Designing an antibody against a fungal carrier domain

The target is the carrier domain of nonribosomal peptide synthetase 1 from Ajellomyces capsulatus: EPQSERERQLAHLWKCLFGAEAEIDVQSNFFDLGGDSLMAMKLVAAARAENLLTSVADIFRHPTLAELAITLKHSD

The starting antibody Fv, numbered sequentially along its heavy (H:) and light (L:) chains, is: VH: QVQLVQSGAEVKKPGASVKVSCKASGYTFTYAIMHWVRQAPGQGLEWMGRIFALNGDTKYAPRLQDRVTMTRDTSTSTVYMELSSLRSEDTAVYYCARQIVLGLNSGGSIDYWGQGTTVTVSS VL: DVVMTQSPLSLPVTLGQPASISCKSSQSLLHGNGDTGLNWFQQRPGQSPRRLIYKASIRDSGVPDRFSGSGSGTDFTLKISRVEAEDVGVYYCMQSTKLPRTFGQGTRLEIK

Backbone model:
């Protein structure tokens, strides 16, 4: 289960992207859920709309929810 | 052209292990997930697990988790699947199958299959 | 696990006639972006599977246009508008939305 605020924010974005019935936990891997580089670009855009910064490169390097959440930065 | 070339047929006794290789060419090896799927004679397809070529991360089917190991060698673009403590029920054709993660959106699909490796387990 | 159920399991068809294969999933395969993680494969006798359709309706490169996929959510259909002799084989659906990847039982297409 997501436990940090960043993990909870990211899990919400992933559920929007993969569907409300997606079972997302801290060990979920973006690509196991059917993600790819094009979907990663959509995640980057969705995160920015929530003032969270990430990149396609970060998603490839850190494909689990827990790993990616650590890399998120806040924008203003 | 994408190719997935698997190692040759194996005949094994119960209790032995088998290691099947899958050599990839024609694409960027590290930007893919390799799945292993087997098919017992006259039966359907059973997912065994997958390995993420970039970092070697693996996930296995729970029923096989304590007997299966998947590894990869990025220098040879080769994935390996090893199944231990073989039983007659493991007699099957074993396929490697690619999920590309770089490029056009495929929804996590498997787009290419190896030719298959027949493993026969008999006493 | 997502259960994938195909029907029929055996499909005898006269050459030149249409064929239709159903696949139902135990849960929705629809992503939030509108894409659907449903795939169709053809396995000809003695061969490995070959992808025909991905994202429920997108034909793979080199697949004849007599093959089409449709459906969304949990109900999907593969259609062959006019069956040819080379279409003999077993057809599988597969979901690609979660692990384990799961397949339908297969539909054996035969010429009458």

All structures and outcomes here are computed predictions, not measurements.

1. What happens on changing H:isoleucine 33 to tyrosine and L:leucine 99 to arginine? Computed binding goes down sharply. H:Ile33 originally rests against target Phe31, and L:Leu99 against target Asp32. The variant cannot be placed reliably, so its contacts offer no explanation. The starting design remains the current lead.

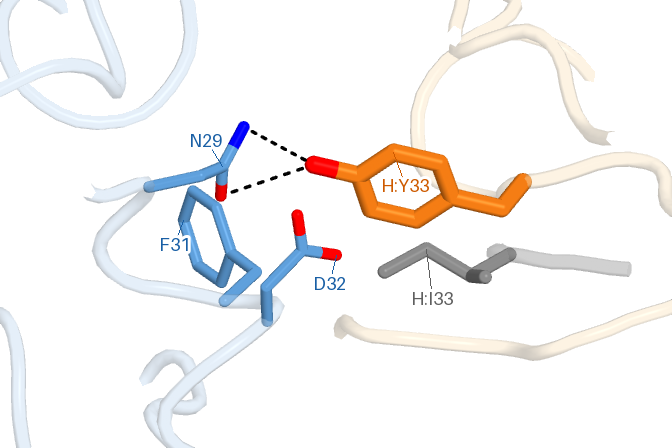
H:isoleucine 33 (gray) to tyrosine (orange), with target Asn29, Phe31 and Asp32 in blue. In every panel, a dashed line is a polar contact in that particular model; the text follows the consensus of the predictions, so the two can differ.

2. How about H:leucine 102 to methionine with L:serine 28 to isoleucine? This pair is predicted to bind better and becomes the current lead. H:Leu102 only grazes target Ser37 and Phe60, whereas flexible H:Met102 settles against the Phe60 ring, although H:Tyr31 loses its contact there. L:Ile28 brushes target Glu21, where serine had no steady partner. The methionine's fit may explain the gain, but neither change is tested alone.

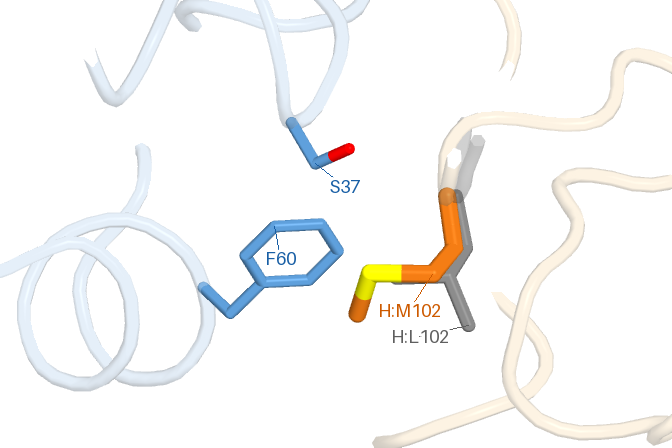
H:leucine 102 to methionine, beside target Ser37 and Phe60.

3. What follows from H:arginine 50 to histidine and L:histidine 31 to phenylalanine? The variant is predicted to bind far worse and is dropped. In the current lead, H:Arg50 forms a salt bridge with target Asp32, while L:His31 contacts target Phe18 and Gly34 and hydrogen-bonds to the Leu33 backbone. The new pose is uncertain, but shorter, mostly neutral histidine probably cannot keep the bridge, and phenylalanine cannot supply that hydrogen bond.

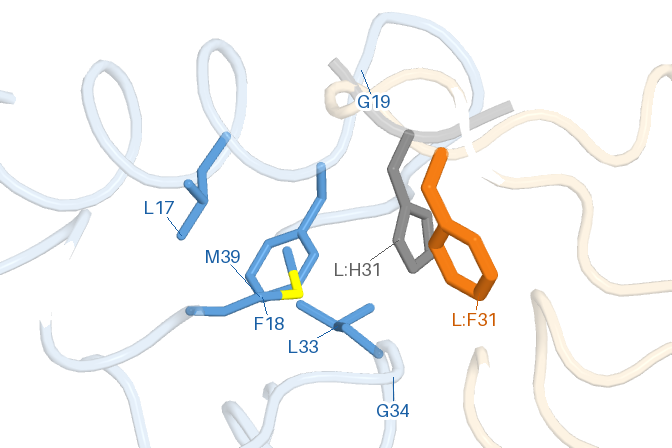
L:histidine 31 to phenylalanine, among target Phe18, Leu33, Gly34 and Met39.

4. What if we change H:arginine 50 to glycine and H:lysine 59 to serine? Computed binding falls steeply, so the current lead stays. Glycine removes the side chain that bridges to target Asp32, and serine is probably too short for lysine's hydrogen bond to the target Gln27 backbone. Lost positive charge is a plausible cause, though no dependable pose emerges.

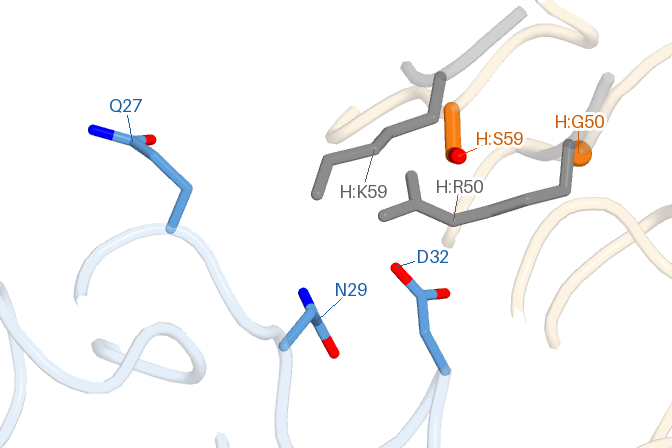
H:arginine 50 to glycine and H:lysine 59 to serine, laid onto the earlier pose near target Gln27, Asn29 and Asp32.

5. How do L:leucine 99 to arginine and L:arginine 101 to lysine fare? They are predicted to make binding much worse, and neither is kept. L:Arg99 merely skims target Asp25, Ser28 and Asp32, replacing leucine's firm contact with Asp32. L:Lys101 retains the charge but loses arginine's hydrogen bond to the Asp32 backbone, perhaps for lack of reach. The salt bridge from L:Lys98 to target Glu23 also disappears.

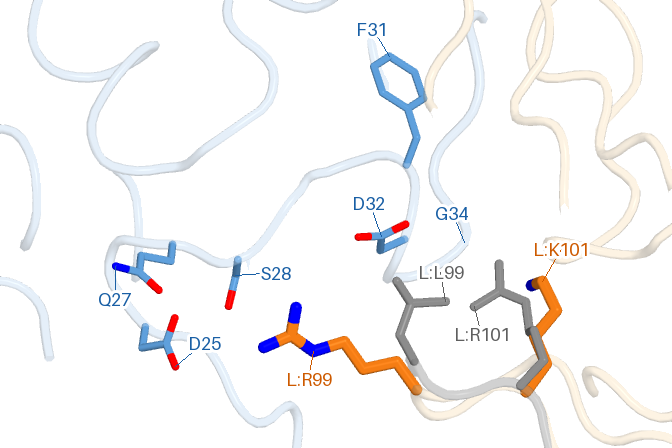
L:leucine 99 to arginine and L:arginine 101 to lysine, near target Asp25, Ser28 and Asp32.

6. What comes of H:leucine 54 to tyrosine with L:glycine 37 to leucine? Computed binding goes up, and both changes carry forward. H:Tyr54 keeps leucine's contact with target Phe60 and extends to Arg61, while L:Leu37 adds a light touch on target Leu33 and Gly34. H:Tyr31 regains target Phe60, and L:His31 meets target Met39. The broader packing seems to outweigh losing the bridge between L:Lys98 and target Glu23.

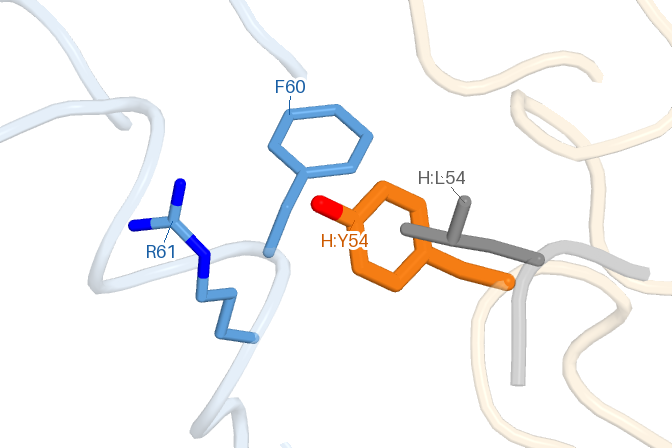
H:leucine 54 to tyrosine, beside target Phe60 and Arg61.

7. And H:arginine 50 to lysine with H:glycine 107 to isoleucine? Computed binding drops far below the current lead's. H:Lys50 still bridges to target Asp32, and H:Ile107, like glycine, only brushes target Gly34 and Asp36. The damage may be indirect: L:Arg101 loses its hydrogen bond to the target Asp32 backbone, L:His31 leaves target Gly34, and L:Gly32 switches its backbone bond from target Leu17 to Phe18.

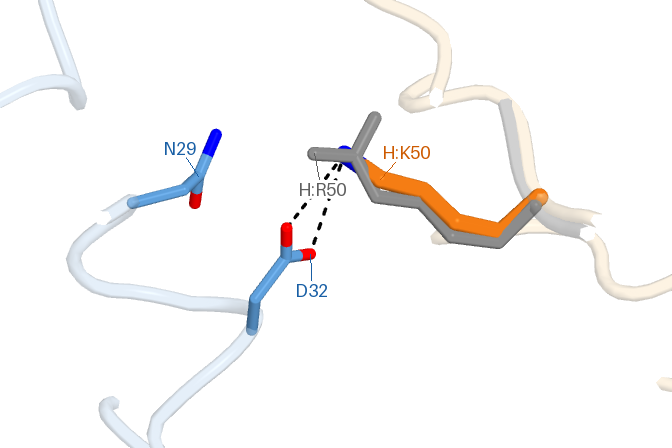
H:arginine 50 to lysine, with target Asn29 and Asp32.

8. What is the effect of L:histidine 31 to leucine and L:alanine 56 to valine? Computed binding is about level, and the current lead stands. L:Leu31 holds target Phe18 but gives up histidine's contacts with Leu33, Gly34 and Met39. Neither residue at L:56 engages the target. Other shifts may cancel out: H:Met102 gains target Val56 and L:Gly32 bonds to the target Phe18 backbone, but H:Gln99 loses target Phe31 and L:Asp35 approaches the like-charged target Asp36.

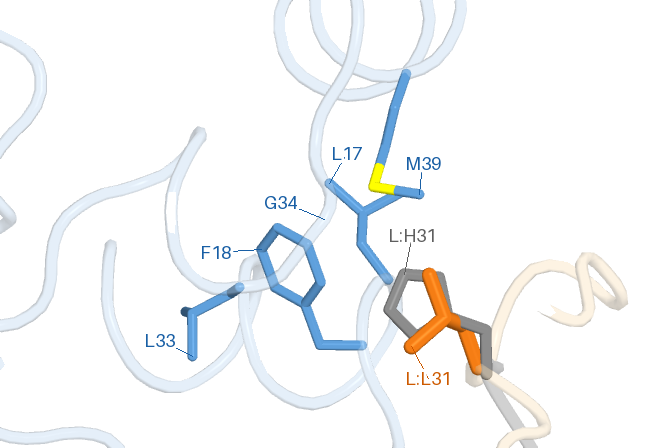
L:histidine 31 to leucine, among target Phe18, Leu33, Gly34 and Met39.

9. What does L:histidine 31 to leucine do alone? This version is predicted to bind better and becomes the current lead. Leucine again keeps just target Phe18, a suitable nonpolar partner, and L:Asp35 again nears target Asp36. Now, however, L:Lys55 forms a salt bridge with Asp36, and L:Arg101 hydrogen-bonds to the target Phe31 backbone. The comparison suggests that L:Val56 cancelled the benefit indirectly in the previous trial.

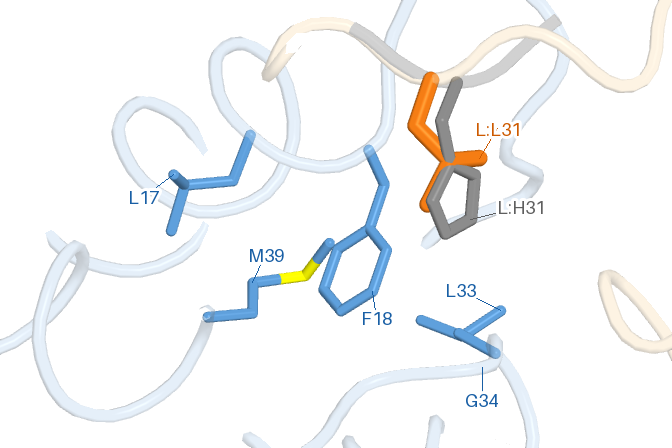
L:histidine 31 to leucine, with target Leu17, Phe18 and Met39.

10. Where do H:isoleucine 33 to tryptophan and L:leucine 37 to tyrosine take the design? Computed binding plunges, and both are discarded. H:Ile33 lies at the edge of target Phe31, and L:Leu37 now sits snugly against target Gly34. Large rings may crowd these spots, which would also fit H:Tyr33 in the first trial, but there is no trustworthy pose to check.

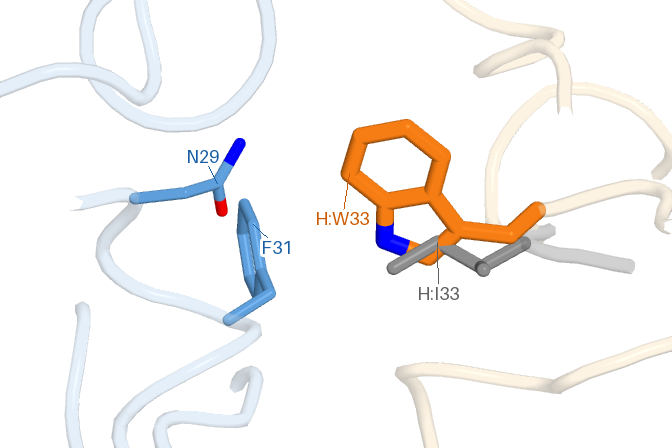
H:isoleucine 33 to tryptophan, near target Asn29 and Phe31.

11. What about H:glycine 108 to histidine with L:threonine 97 to valine? The pair is predicted to bind worse and is set aside. H:His108 stays loosely against target Gly34 and Asp36, much as glycine did, and L:Val97 keeps threonine's faint contact with target Asp32 and Leu33. The cost may lie nearby, where H:Gln99 and L:Arg101 lose their hydrogen bonds to the target Phe31 backbone.

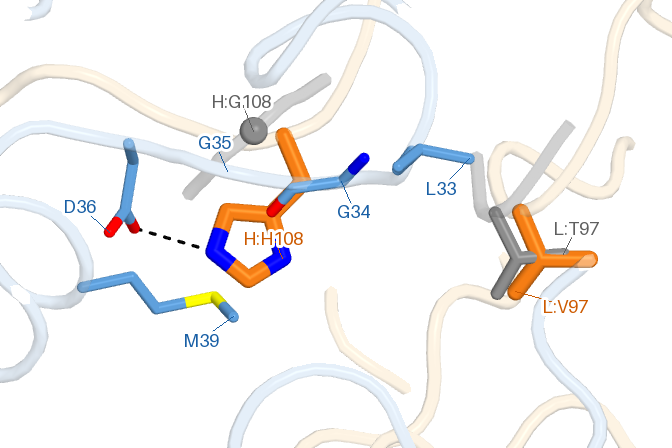
H:glycine 108 to histidine and L:threonine 97 to valine, around target Leu33, Gly34 and Asp36.

12. How does the design respond to H:methionine 102 to threonine and L:serine 96 to threonine? Computed binding goes down a long way, leaving the current lead in place. Short, polar H:Thr102 meets target Ser37 instead of Phe60. L:Thr96 brushes target Asp32 but no longer Leu33 or Gly34, and L:Leu31 parts from target Phe18. Hydrogen bonds are both gained and lost, so uncovering the aromatic rings may be what hurts.

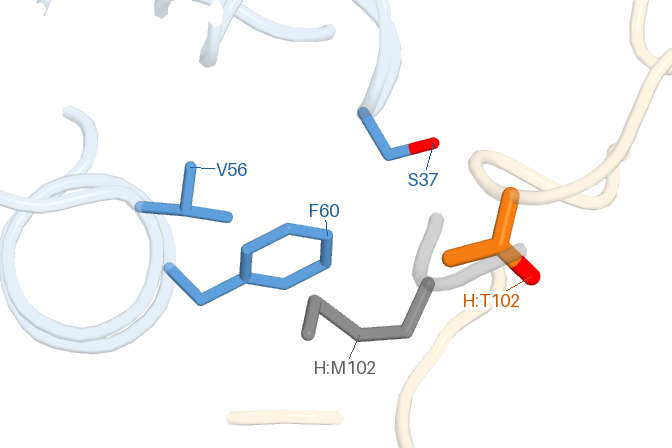
H:methionine 102 to threonine, with target Ser37, Val56 and Phe60.

13. What results from L:lysine 55 to phenylalanine and L:leucine 99 to arginine? The variant is predicted to bind far worse and is not kept. Uncharged L:Phe55 loses lysine's salt bridge to target Asp36, while L:Arg99 trades leucine's contact with target Asp32 for a bridge to Asp25. The pose shifts, separating H:Lys59 from target Asp32, and L:Gly32 and L:Asn33 from the target Leu17 backbone. The new contacts apparently cannot repay those losses.

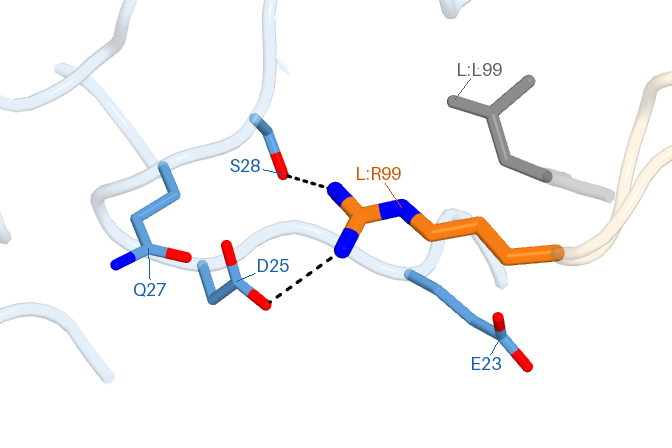
L:leucine 99 to arginine near target Glu23 and Asp25, with the old binder laid onto the new pose.

14. What happens with H:tyrosine 31 to glycine? Computed binding goes down, so the tyrosine stays. Its ring lies against target Phe60, which glycine scarcely reaches. As the only change, it suggests that this aromatic contact is useful.

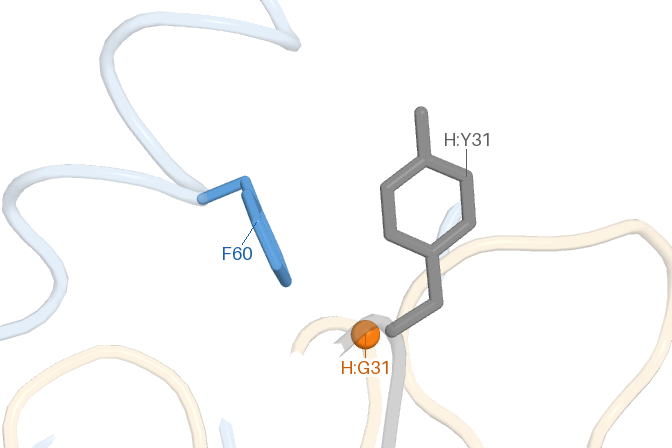
H:tyrosine 31 to glycine, beside target Phe60.

15. How does H:leucine 104 to phenylalanine turn out? Computed binding is essentially unchanged, and the leucine is retained. H:Phe104 reaches target Met41, where leucine had no lasting contact. Rings often pair well with methionine, and the contacts do not explain why this one adds nothing.

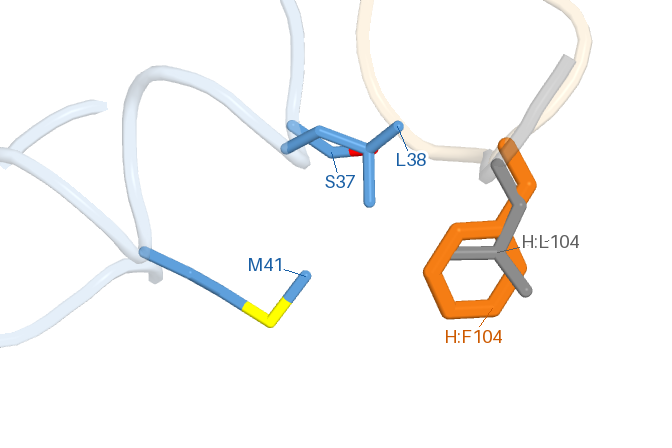
H:leucine 104 to phenylalanine, near target Ser37, Leu38 and Met41.

16. What do H:phenylalanine 52 to leucine and L:threonine 97 to valine do together? Computed binding rises, making this the current lead. H:Leu52 gives up close packing against target Phe31 and Pro63, only grazing Asn29 and Pro63, while L:Val97 keeps the same faint contacts as threonine. H:Asn105 gains contact with target Asp36 and a hydrogen bond to the Ser37 backbone, though H:Asp57 nears the like-charged target Glu67. The benefit may be indirect, and neither change can claim it alone.

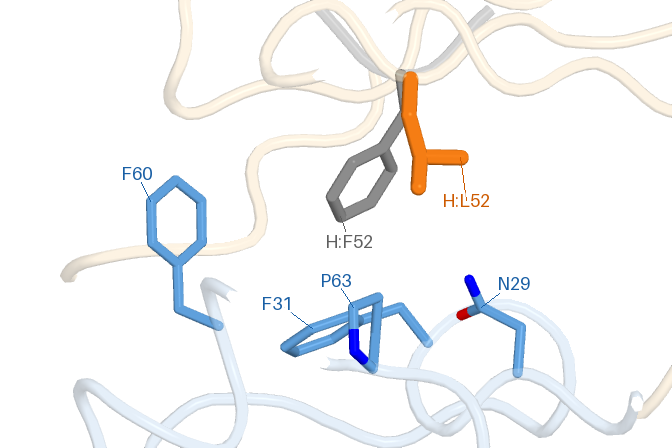
H:phenylalanine 52 to leucine, among target Asn29, Phe31, Phe60 and Pro63.

17. What if we change H:serine 106 to arginine and L:leucine 31 to methionine? The design is predicted to bind much worse, and neither change is kept. H:Arg106, like serine, only skims target Asp36, forming no salt bridge. L:Met31 keeps target Phe18 and adds Met39. Despite gains around target Phe31 and Ser37, H:Tyr31 loses target Phe60 and H:Lys59 loses its bridge to target Asp32, which may account for the decline.

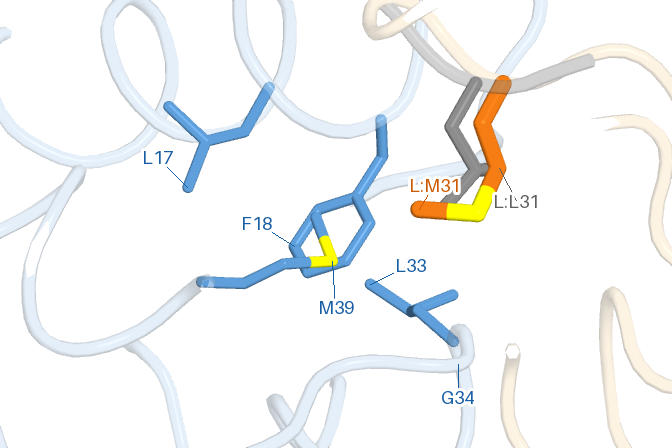
L:leucine 31 to methionine, with target Phe18, Gly34 and Met39.

The best design comes from trial 16 and is predicted to bind far better than the start, with a confidently modelled interface. It carries H:Leu52, H:Tyr54, H:Met102, L:Ile28, L:Leu31, L:Leu37 and L:Val97: VH: QVQLVQSGAEVKKPGASVKVSCKASGYTFTYAIMHWVRQAPGQGLEWMGRILAYNGDTKYAPRLQDRVTMTRDTSTSTVYMELSSLRSEDTAVYYCARQIVMGLNSGGSIDYWGQGTTVTVSS VL: DVVMTQSPLSLPVTLGQPASISCKSSQILLLGNGDTLLNWFQQRPGQSPRRLIYKASIRDSGVPDRFSGSGSGTDFTLKISRVEAEDVGVYYCMQSVKLPRTFGQGTRLEIK

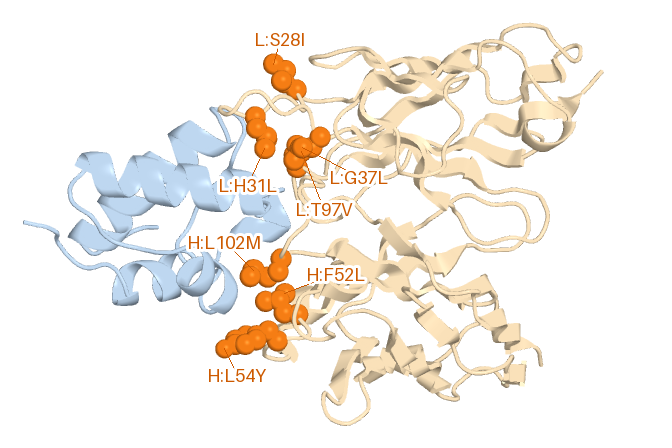
The final complex, with the target pale blue, the binder pale orange and the changed side chains as orange spheres.

What does this target want from a binder? The predictions favor aromatic and nonpolar cover for target Phe60: tyrosines at H:31 and H:54, flexible methionine at H:102, and valine at H:101, which also meets target Phe31. Leucines suit L:31 against target Phe18 and L:37 against target Gly34.

They also favor well-placed positive charges. H:Arg50 and H:Lys59 pair with target Asp32, L:Lys55 pairs with target Asp36, and L:Arg101 holds the target backbone at Phe31 and Asp32. The heavy-chain loop from H:Gln99 to H:Gly107 adds hydrogen bonds to target Phe31 and the stretch from Asp36 to Leu38.

The predictions argue against stripping the ring from H:31. With less certainty, since these changes came in pairs, they also disfavor replacing H:Arg50, L:Lys55 or L:Arg101, large rings at H:33, arginine at L:99, threonine at H:102, and extra bulk at H:106 to H:108. A new contact seems to help little when established ones are lost along the way.